Designing a minibinder for an archaeal TIGR04076 family protein

Target, a TIGR04076 family protein from Archaea: MKTVRALPSINMREIELEIIESGCERHKVGDKYKYPEDTGKMCTWLIESSIPMIKVLRHGGVLPWTYKDTPYEKVINKDGLTTEFVRCPDPTEAGVVLKILGTDIKIPE

Starting binder: GKLSLDELMEFFIEVIKRFTGGGNFDMDDLLILIQQMFEYAFVKYGLSDDEFKDFMKRFEKKILEKVPFSDSQKKRLEDHFEELQ

Predicted structure:
């Protein structure tokens, strides 16, 4: 099967992580981490449980659920930005919510 | 104003450095990114086969200088570039 190909795109995204809720002293609200460079500084439970969603955004994916009118309302492909949110698996009030920010790779003109 | 092929290569190298930061990166993801970068360069600049081979060789040299790959990662990278030719 042959196709006439326009300019191909780079679908991979750059990923940044931010703590937006925390009952845990290990992570403070506002802490930011570059993926993957800073993952060694993060709680193992948090980063490991977040990998599936990080990979969705890393590979240019979008999930359709927007969570409108909640603190977790997502940005989807707006000005090159896409967000997701993951709650760490700690069942206590010490749990953490991580914001995953995917930024499109924009080639300069 | 247009971005030159050399400027594009330098942009791509900087992206790769961020992608591989800290050494804890998924090699499969990197190879997908590199393939997307090469396809973009090939199509955007209308490269001949010889120009494309030269671009890939120069690109490979630069990333091997900037990213501390393990021996197995180097092997995978080299095999990937061979397959693209």
């Amino acid at each position: 099967m042959k196709t006439v190909r326009a300019l191909p795109s780079i679908n991979m995204r750059e990923i940044e992580l931010e703590i937006i809720e925390s009952g845990c002293e290990r992570h403070k609200v506002g802490d930011k981490y570059k993926y993957p460079e800073d993952t060694g500084k993060m709680c193992t439970w948090l980063i490991e449980s977040s990998i599936p969603m990080i990979k969705v955004l890393r590979h240019g994916g979008v999930l359709p659920w927007t969570y409108k009118d909640t603190p977790y309302e997502k940005v989807i492909n707006k000005d090159g930005l896409t967000t997701e949110f993951v709650r760490c698996p700690d069942p206590t009030e010490a749990g953490v919510v991580l914001k995953i920010l995917g930024t499109d790779i924009k080639i300069p003109e | 104003g247009k971005l030159s092929l050399d400027e594009l290569m330098e942009f791509f190298i900087e992206v790769i450095k961020r992608f591989t930061g800290g050494g804890n990166f998924d090699m499969d993801d990197l190879l997908i990114l590199i393939q997307q970068m090469f396809e973009y360069a090939f199509v955007k600049y209308g490269l001949s086969d010889d120009e494309f081979k030269d671009f890939m060789k120069r690109f490979e040299k630069k990333i091997l200088e900037k990213v501390p790959f393990s021996d197995s990662q180097k092997k995978r990278l080299e095999d990937h570039f061979e397959e693209l030719q």

Every structure and every verdict on binding here comes from computation, and none has been measured in an experiment.

1. What do p.Gly21Ser and p.Ile32Thr do to the starting binder? Gly21, in the loop after helix 1, grazes target Pro36 and Glu37, while Ile32 in helix 2 scarcely reaches target Met12 and His59. Result: The mutant comes out ahead in the prediction and becomes the current lead. Ser21 hydrogen-bonds to target Glu37, and Thr32 settles against Met12 and His59. A new polar contact or a closer fit for the smaller threonine could explain the gain, but their effects cannot be separated.

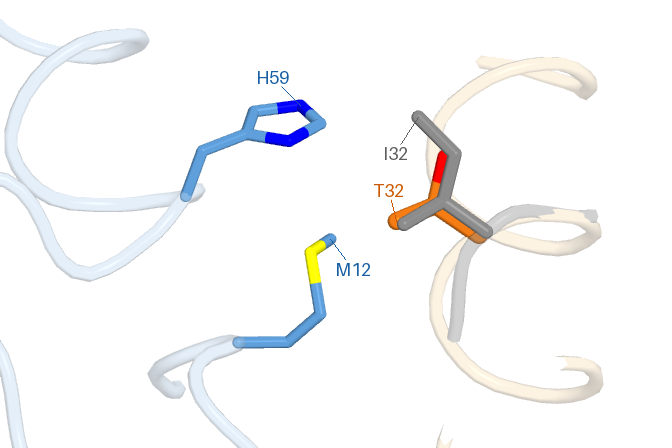
Binder p.Ile32Thr beside target Met12 and His59, with the old side chain gray, the new one orange and target residues blue. The close-ups each come from a single predicted structure, whose polar contacts are dashed; some don't hold up in repeat predictions, and the text doesn't count them.

2. How does the current lead respond to p.Phe19Ile and p.Ser21Asp? Phe19 in helix 1 lies against target Met12, Arg13, Arg58 and Ile105, and loop residue Ser21 bonds to target Glu37. Result: The pair is predicted to destabilize the complex greatly. Ile19 only brushes Arg58, and Asp21 hardly meets Glu37. Isoleucine probably cannot fill the ring's space, and aspartate may be repelled by the glutamate.

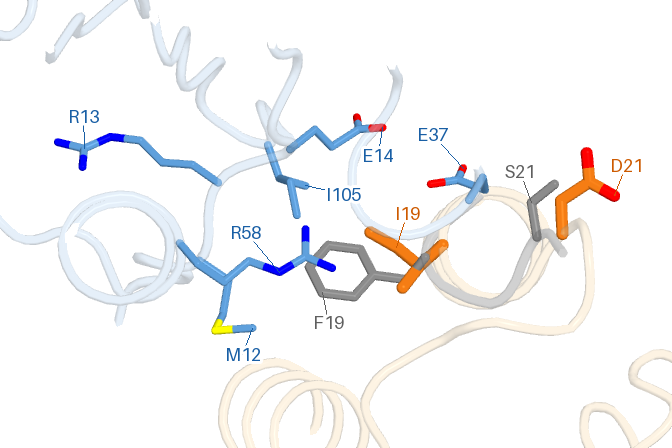
Binder p.Phe19Ile and p.Ser21Asp with target Met12, Arg13, Glu37, Arg58 and Ile105.

3. What follows from p.Arg18Gln with p.Phe25Tyr? Arg18 in helix 1 forms a salt bridge with target Glu14, and Phe25 in the loop skims target Pro36. Result: This mutant falls far behind in the prediction. Gln18 loses Glu14 and only grazes target Glu37, while Tyr25 stays as marginal as phenylalanine. The missing charge pair is the likelier cause.

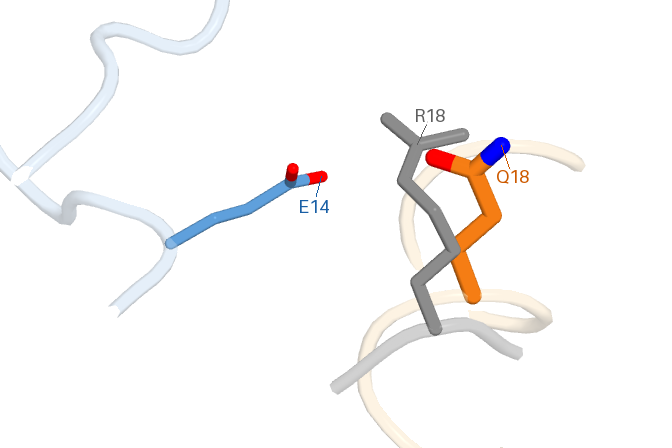
Binder p.Arg18Gln beside target Glu14.

4. What happens with p.Arg18Leu and p.Tyr40Arg? Binder Arg18 pairs with target Glu14, and Tyr40 in helix 2 rests on target Ile107. Result: A large destabilization is predicted. The binder cannot be placed reliably, so its new contacts are unknown. Leucine cannot form a salt bridge and arginine is a poor partner for isoleucine, so either replacement could contribute.

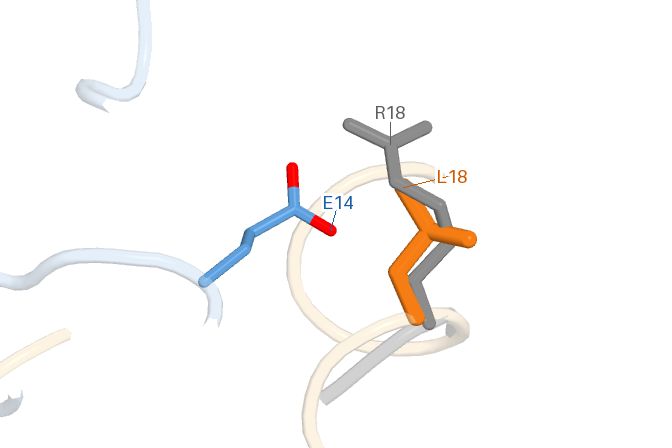
Binder p.Arg18Leu, laid onto the earlier design's pose, beside target Glu14.

5. How does the binder's loop take p.Gly22Arg and p.Asn24Ile? Gly22 lightly touches target Glu37, while Asn24 lies against target Pro36 and Glu37 and hydrogen-bonds to the Pro36 backbone. Result: The prediction puts the mutant behind. Arg22 meets Glu37 and forms a salt bridge with target Asp38, but sits near the like charge of target Lys41. Ile24 keeps the packing without the hydrogen bond, and binder Ser21 loses its bond too. These costs may outweigh the new bridge.

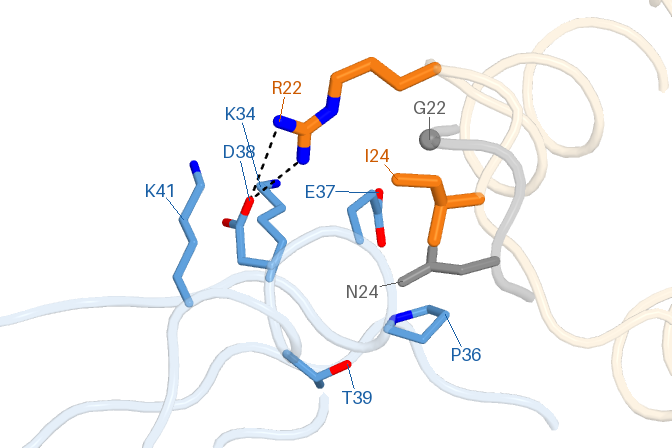
Binder p.Gly22Arg and p.Asn24Ile with target Pro36, Glu37, Asp38 and Lys41.

6. What is the effect of p.Arg18Lys with p.Asn24Arg? Binder Arg18 bridges to target Glu14, and binder Asn24 contacts target Pro36 and Glu37. Result: The mutant comes out far behind in the prediction. Lys18 retains the salt bridge, Arg24 trades its old contacts for a hydrogen bond to target Thr39, and binder Thr32 leaves target Met12. Keeping the charge at position 18 is not enough here, perhaps because lysine's shape or the bulkier loop disturbs the fit.

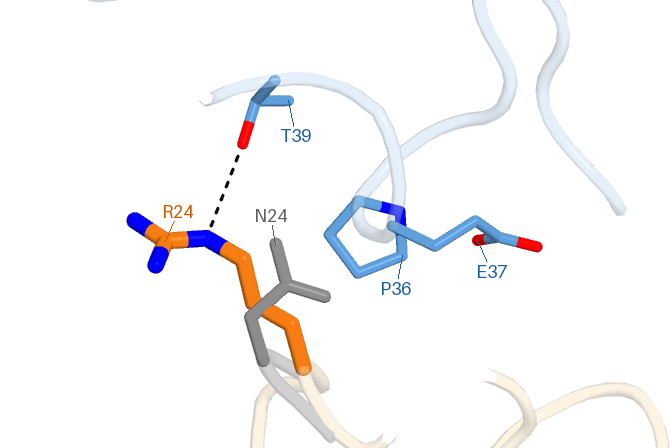
Binder p.Asn24Arg with target Pro36, Glu37 and Thr39.

7. How do p.Leu3Ile and p.Phe11Tyr fare? Leu3, near the binder's N terminus, touches target Pro108, and Phe11 in helix 1 lies along target Ile105 through Pro108. Result: They are predicted to destabilize the complex severely. Ile3 keeps Pro108, whereas Tyr11 hydrogen-bonds to the backbone of target Lys106 and loses Ile105. Binder Thr32 also loses target Met12. The hydroxyl may pull the ring from its nonpolar seat, though p.Leu3Ile could share the blame.

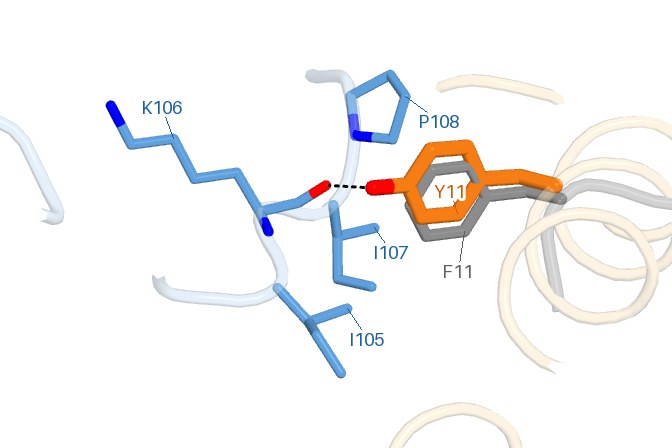
Binder p.Phe11Tyr with target Ile105, Lys106, Ile107 and Pro108.

8. What comes of p.Asn24Leu and p.Phe25Ile in the binder's loop? Asn24 bonds to the backbone of target Pro36 and touches target Glu37, while Phe25 just reaches Pro36. Result: This pair ends up behind in the prediction. Leu24 rests on Pro36 alone, and Ile25 has no lasting target contact. The loop may need a polar side chain at position 24.

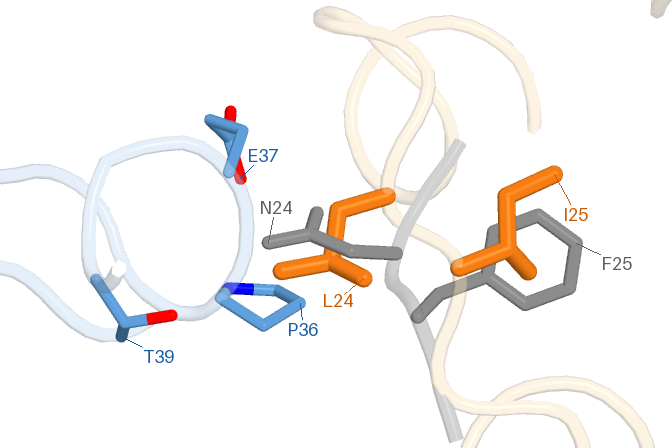
Binder p.Asn24Leu and p.Phe25Ile with target Pro36, Glu37 and Thr39.

9. What do two tyrosines, p.Leu3Tyr and p.Phe19Tyr, do? Binder Leu3 touches target Pro108, and binder Phe19 sits among target Met12, Arg13, Arg58 and Ile105. Result: The prediction leaves this mutant far behind. Tyr3 spreads over target Ile107 through Glu109. Tyr19 hydrogen-bonds to Arg58 but gives up the ring's other partners, and binder Ser21 loses its bond to target Glu37. A hydroxyl plausibly fits poorly in the partly nonpolar site around position 19.

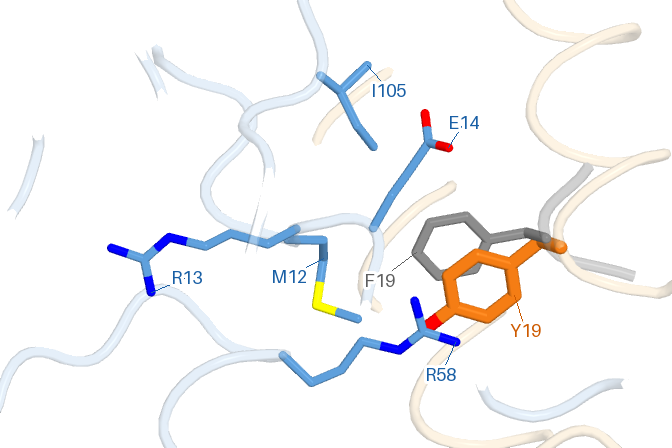
Binder p.Phe19Tyr with target Met12, Arg13, Glu14, Arg58 and Ile105.

10. Where do p.Asn24Gln and p.Phe42Met leave the design? Binder Asn24 holds target Pro36 and Glu37, while Phe42 in helix 2 has no regular target partner. Result: The replacements are predicted to destabilize the complex. Gln24 only skims those residues, and Met42 stays out of contact. Although helix 2 gains contacts with target Leu7, glutamine may be too long here, suggesting that size matters as well as polarity.

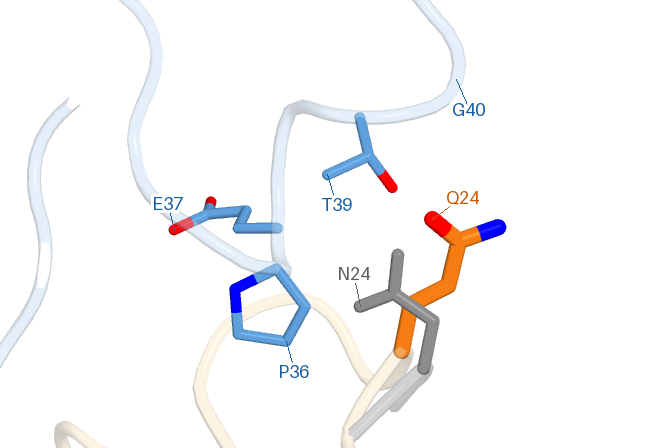
Binder p.Asn24Gln with target Pro36, Glu37, Thr39 and Gly40.

11. What about p.Met37Val and p.Phe42Lys, both in binder helix 2? Met37 grazes target Ile10, and Phe42 makes no consistent target contact. Result: The mutant is predicted to stabilize the complex and becomes the current lead. Neither new residue engages the target more than before. Binder Phe12 gains target Ile105 and binder Phe25 gains target Pro36, while binder Asn24 leaves Pro36 and binder Ser21 rests on target Glu37 without its hydrogen bond. An indirect adjustment is possible, but the contacts do not clearly explain the gain.

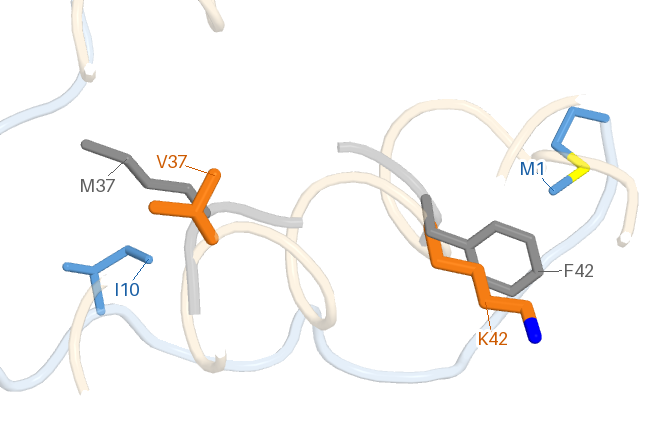
Binder p.Met37Val and p.Phe42Lys with target Met1 and Ile10.

12. How does this new lead respond to p.Asp26Ser and p.Glu39Ile? Asp26 in the loop forms a salt bridge with target Lys55, and Glu39 in helix 2 leans on target Pro8. Result: The mutant comes out behind in the prediction. Ser26 offers Lys55 only a hydrogen bond. Ile39 keeps Pro8, but binder Tyr40, Val43 and Lys44 all lose target Leu7. Both the lost charge pair and the looser helix packing may matter.

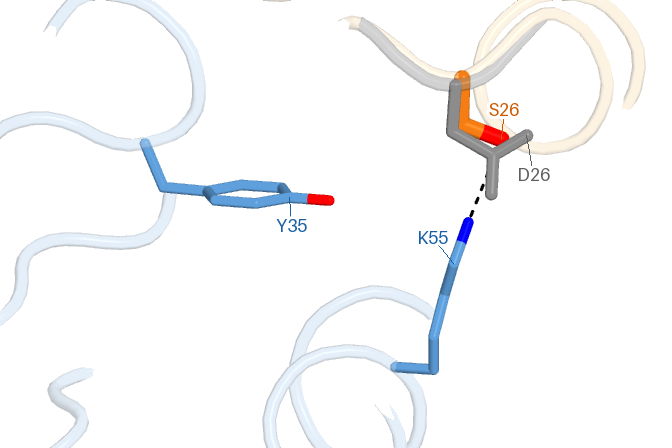
Binder p.Asp26Ser with target Tyr35 and Lys55.

13. What happens with p.Phe19Trp and p.Phe81Ile? In the current lead, Phe19 contacts target Met12, Arg58 and Ile105, while Phe81 in helix 4 is off the interface. Result: The prediction is about level, so the lead stays. Trp19 keeps those partners and hydrogen-bonds to target Glu14, and binder Tyr40 gains target Ile10. However, binder Val15, Ser21 and Phe25 lose contacts, which may offset the additions.

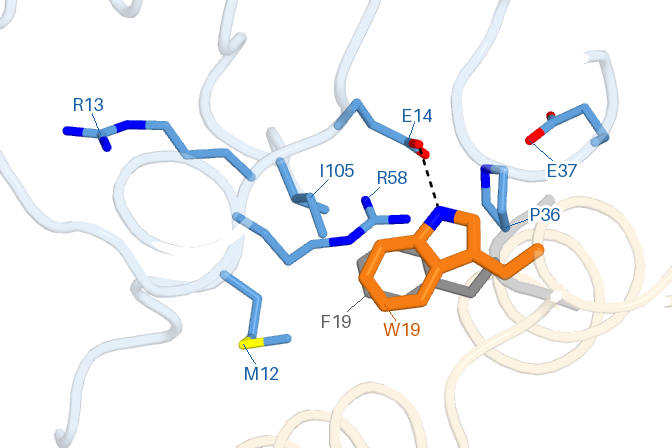
Binder p.Phe19Trp with target Met12, Glu14, Arg58 and Ile105.

14. How does p.Met9Leu combine with p.Phe19Trp? Both sit in binder helix 1, where Met9 has no stable target contact and Phe19 meets target Met12, Arg58 and Ile105. Result: Predicted stability is essentially unchanged, and neither replacement is kept. Leu9 remains uninvolved, while Trp19 bonds to target Glu14 but loses Ile105. The larger ring seems to exchange one contact for another.

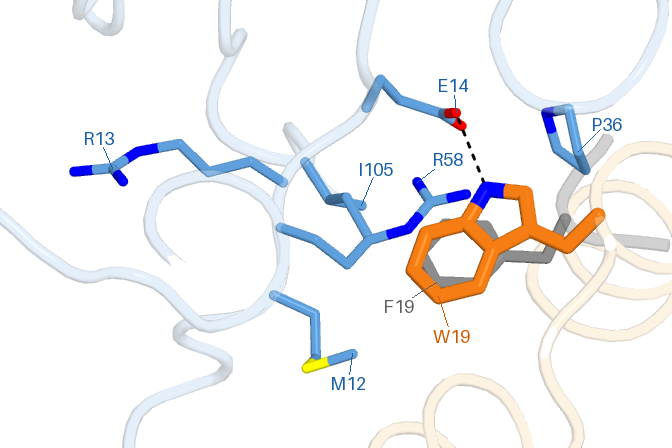
Binder p.Phe19Trp among target Met12, Arg13, Glu14, Arg58 and Ile105.

15. What does p.Phe19Trp do alongside p.Phe69Leu? Binder Phe19 occupies its site by target Met12, Arg58 and Ile105, and Phe69, in a later binder loop, lacks a steady target partner. Result: The mutant roughly ties with the current lead in the prediction and is set aside. Trp19 gains target Glu14 and loses Ile105, probably an even trade, and Leu69 adds no contact.

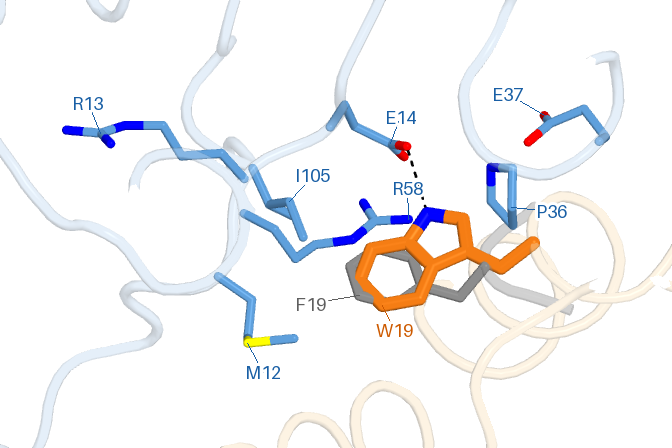
Binder p.Phe19Trp near target Met12, Glu14, Pro36, Glu37 and Arg58.

16. What follows from p.Leu3Ile with p.Arg18Glu? Binder Leu3 rests on target Pro108, and binder Arg18 pairs with target Glu14. Result: Destabilization is predicted. Ile3 keeps Pro108 and adds target Glu109, but Glu18 loses the salt bridge and lies near the like charge of target Glu37. Binder Asp29 also loses its packing against target Arg58. Reversing a charge beside acidic target residues is the likelier cause.

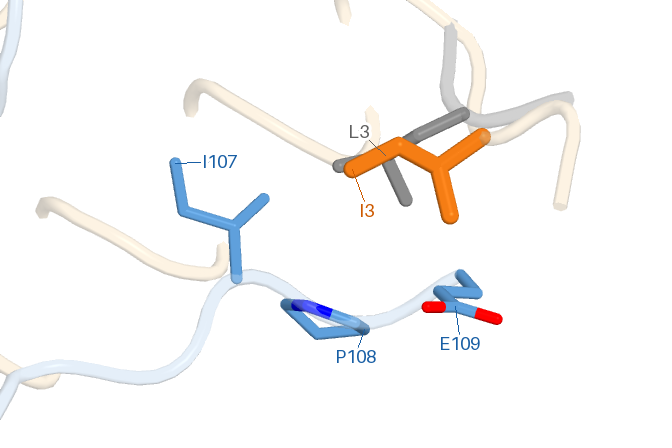
Binder p.Leu3Ile with target Ile107, Pro108 and Glu109.

17. How do p.Ile16Val and p.Phe19Trp fare in binder helix 1? Ile16 has no persistent target contact, while Phe19 touches target Met12, Arg58 and Ile105. Result: The mutant comes out neither ahead nor behind in the prediction, leaving the lead in place. Val16 stays off the target, and Trp19 keeps the old partners while bonding to target Glu14. Contacts lost by binder Val15, Ser21 and Gln36 may cancel that addition.

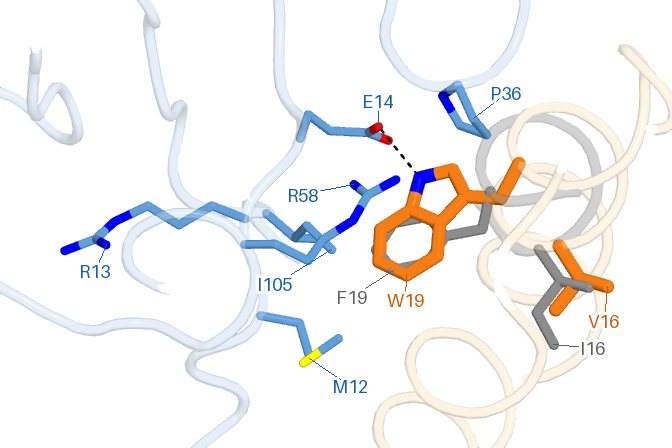
Binder p.Ile16Val and p.Phe19Trp with target Met12, Glu14, Arg58 and Ile105.

18. What is the effect of p.Phe19Trp with p.Lys42Arg? Binder Phe19 lies against target Met12, Arg58 and Ile105, and Lys42 in helix 2 holds no target residue. Result: The prediction hardly moves, and the current lead stands. Trp19 exchanges Ile105 for target Glu14. Arg42 preserves the charge and finds no partner, which fits a neutral outcome.

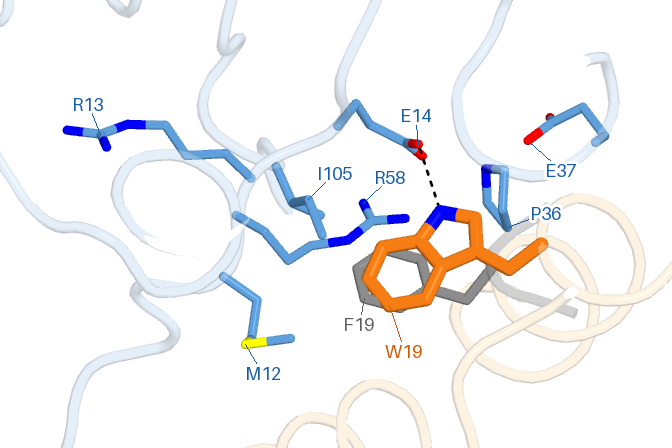
Binder p.Phe19Trp beside target Met12, Arg13, Glu14, Arg58 and Ile105.

19. Where do p.Phe19Trp and p.Leu77Val leave the design? Binder Phe19 meets target Met12, Arg58 and Ile105, while Leu77 in helix 4 lies outside the interface. Result: The complex is predicted to be about as stable as before, and the lead is retained. Val77 makes no lasting contact, and Trp19 bonds to target Glu14 but loses Ile105. Similar outcomes with different companion replacements suggest that tryptophan is tolerated without adding anything.

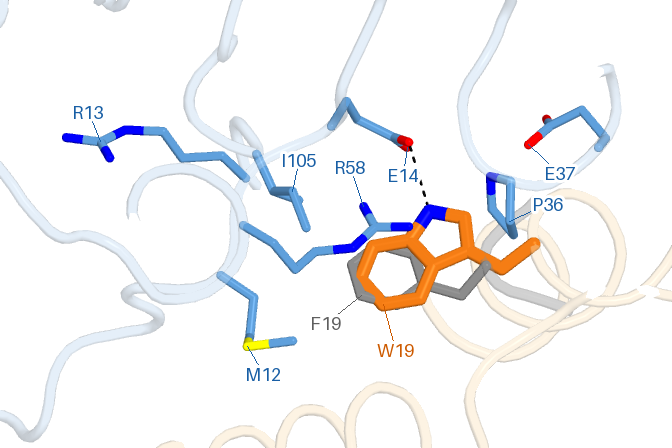
Binder p.Phe19Trp with target Met12, Glu14, Glu37, Arg58 and Ile105.

The best design overall is mutant 11, which carries p.Gly21Ser, p.Ile32Thr, p.Met37Val and p.Phe42Lys and comes out far ahead of the starting binder in the prediction.

Final binder: GKLSLDELMEFFIEVIKRFTSGGNFDMDDLLTLIQQVFEYAKVKYGLSDDEFKDFMKRFEKKILEKVPFSDSQKKRLEDHFEELQ

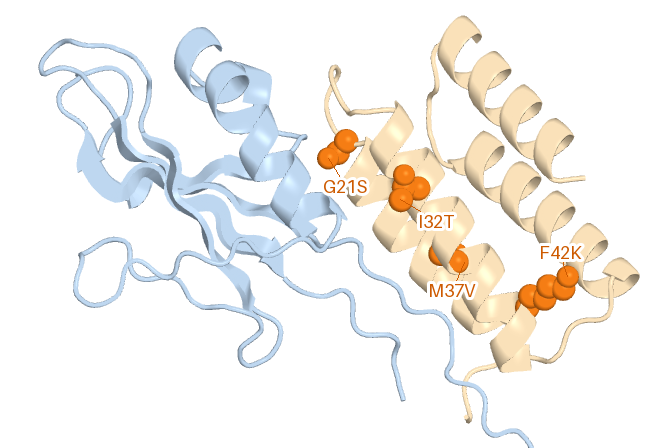
The whole final complex, with the target pale blue, the binder pale orange and side chains that differ from the start as orange spheres.

What does this target want from a binder? In helix 1, the predictions favor aromatic rings without hydroxyls: Phe11 along target Ile105 through Pro108, and Phe19 against target Met12, Arg58 and Ile105, where tryptophan does about as well. They also favor complementary charges, with binder Arg18 facing target Glu14 and binder Asp26 facing target Lys55. Compact polar residues appear to suit the loop and nearby helix: Ser21 by target Glu37, Asn24 bonding to target Thr39, and Thr32 against target Met12 and His59. Binder Val37 and Lys42 are favored as a pair, despite having little direct contact.

The confidently modelled final interface also includes positions that are never varied. Binder Phe12 lies on target Ile10, Ile105 and Ile107, binder Asp29 pairs with target Lys55 and Arg58, and binder Gln36 bonds to the target backbone at Asn11 and Met12. Binder Val43 and Lys44 join Tyr40 in covering target Leu7.

The predictions argue against tyrosine at binder positions 11 and 19, isoleucine at 19, replacing Arg18 or Asn24, removing the charge of Asp26, and placing acidic side chains near target Glu37. Because every mutant carries two replacements, each of these single-position preferences remains an inference.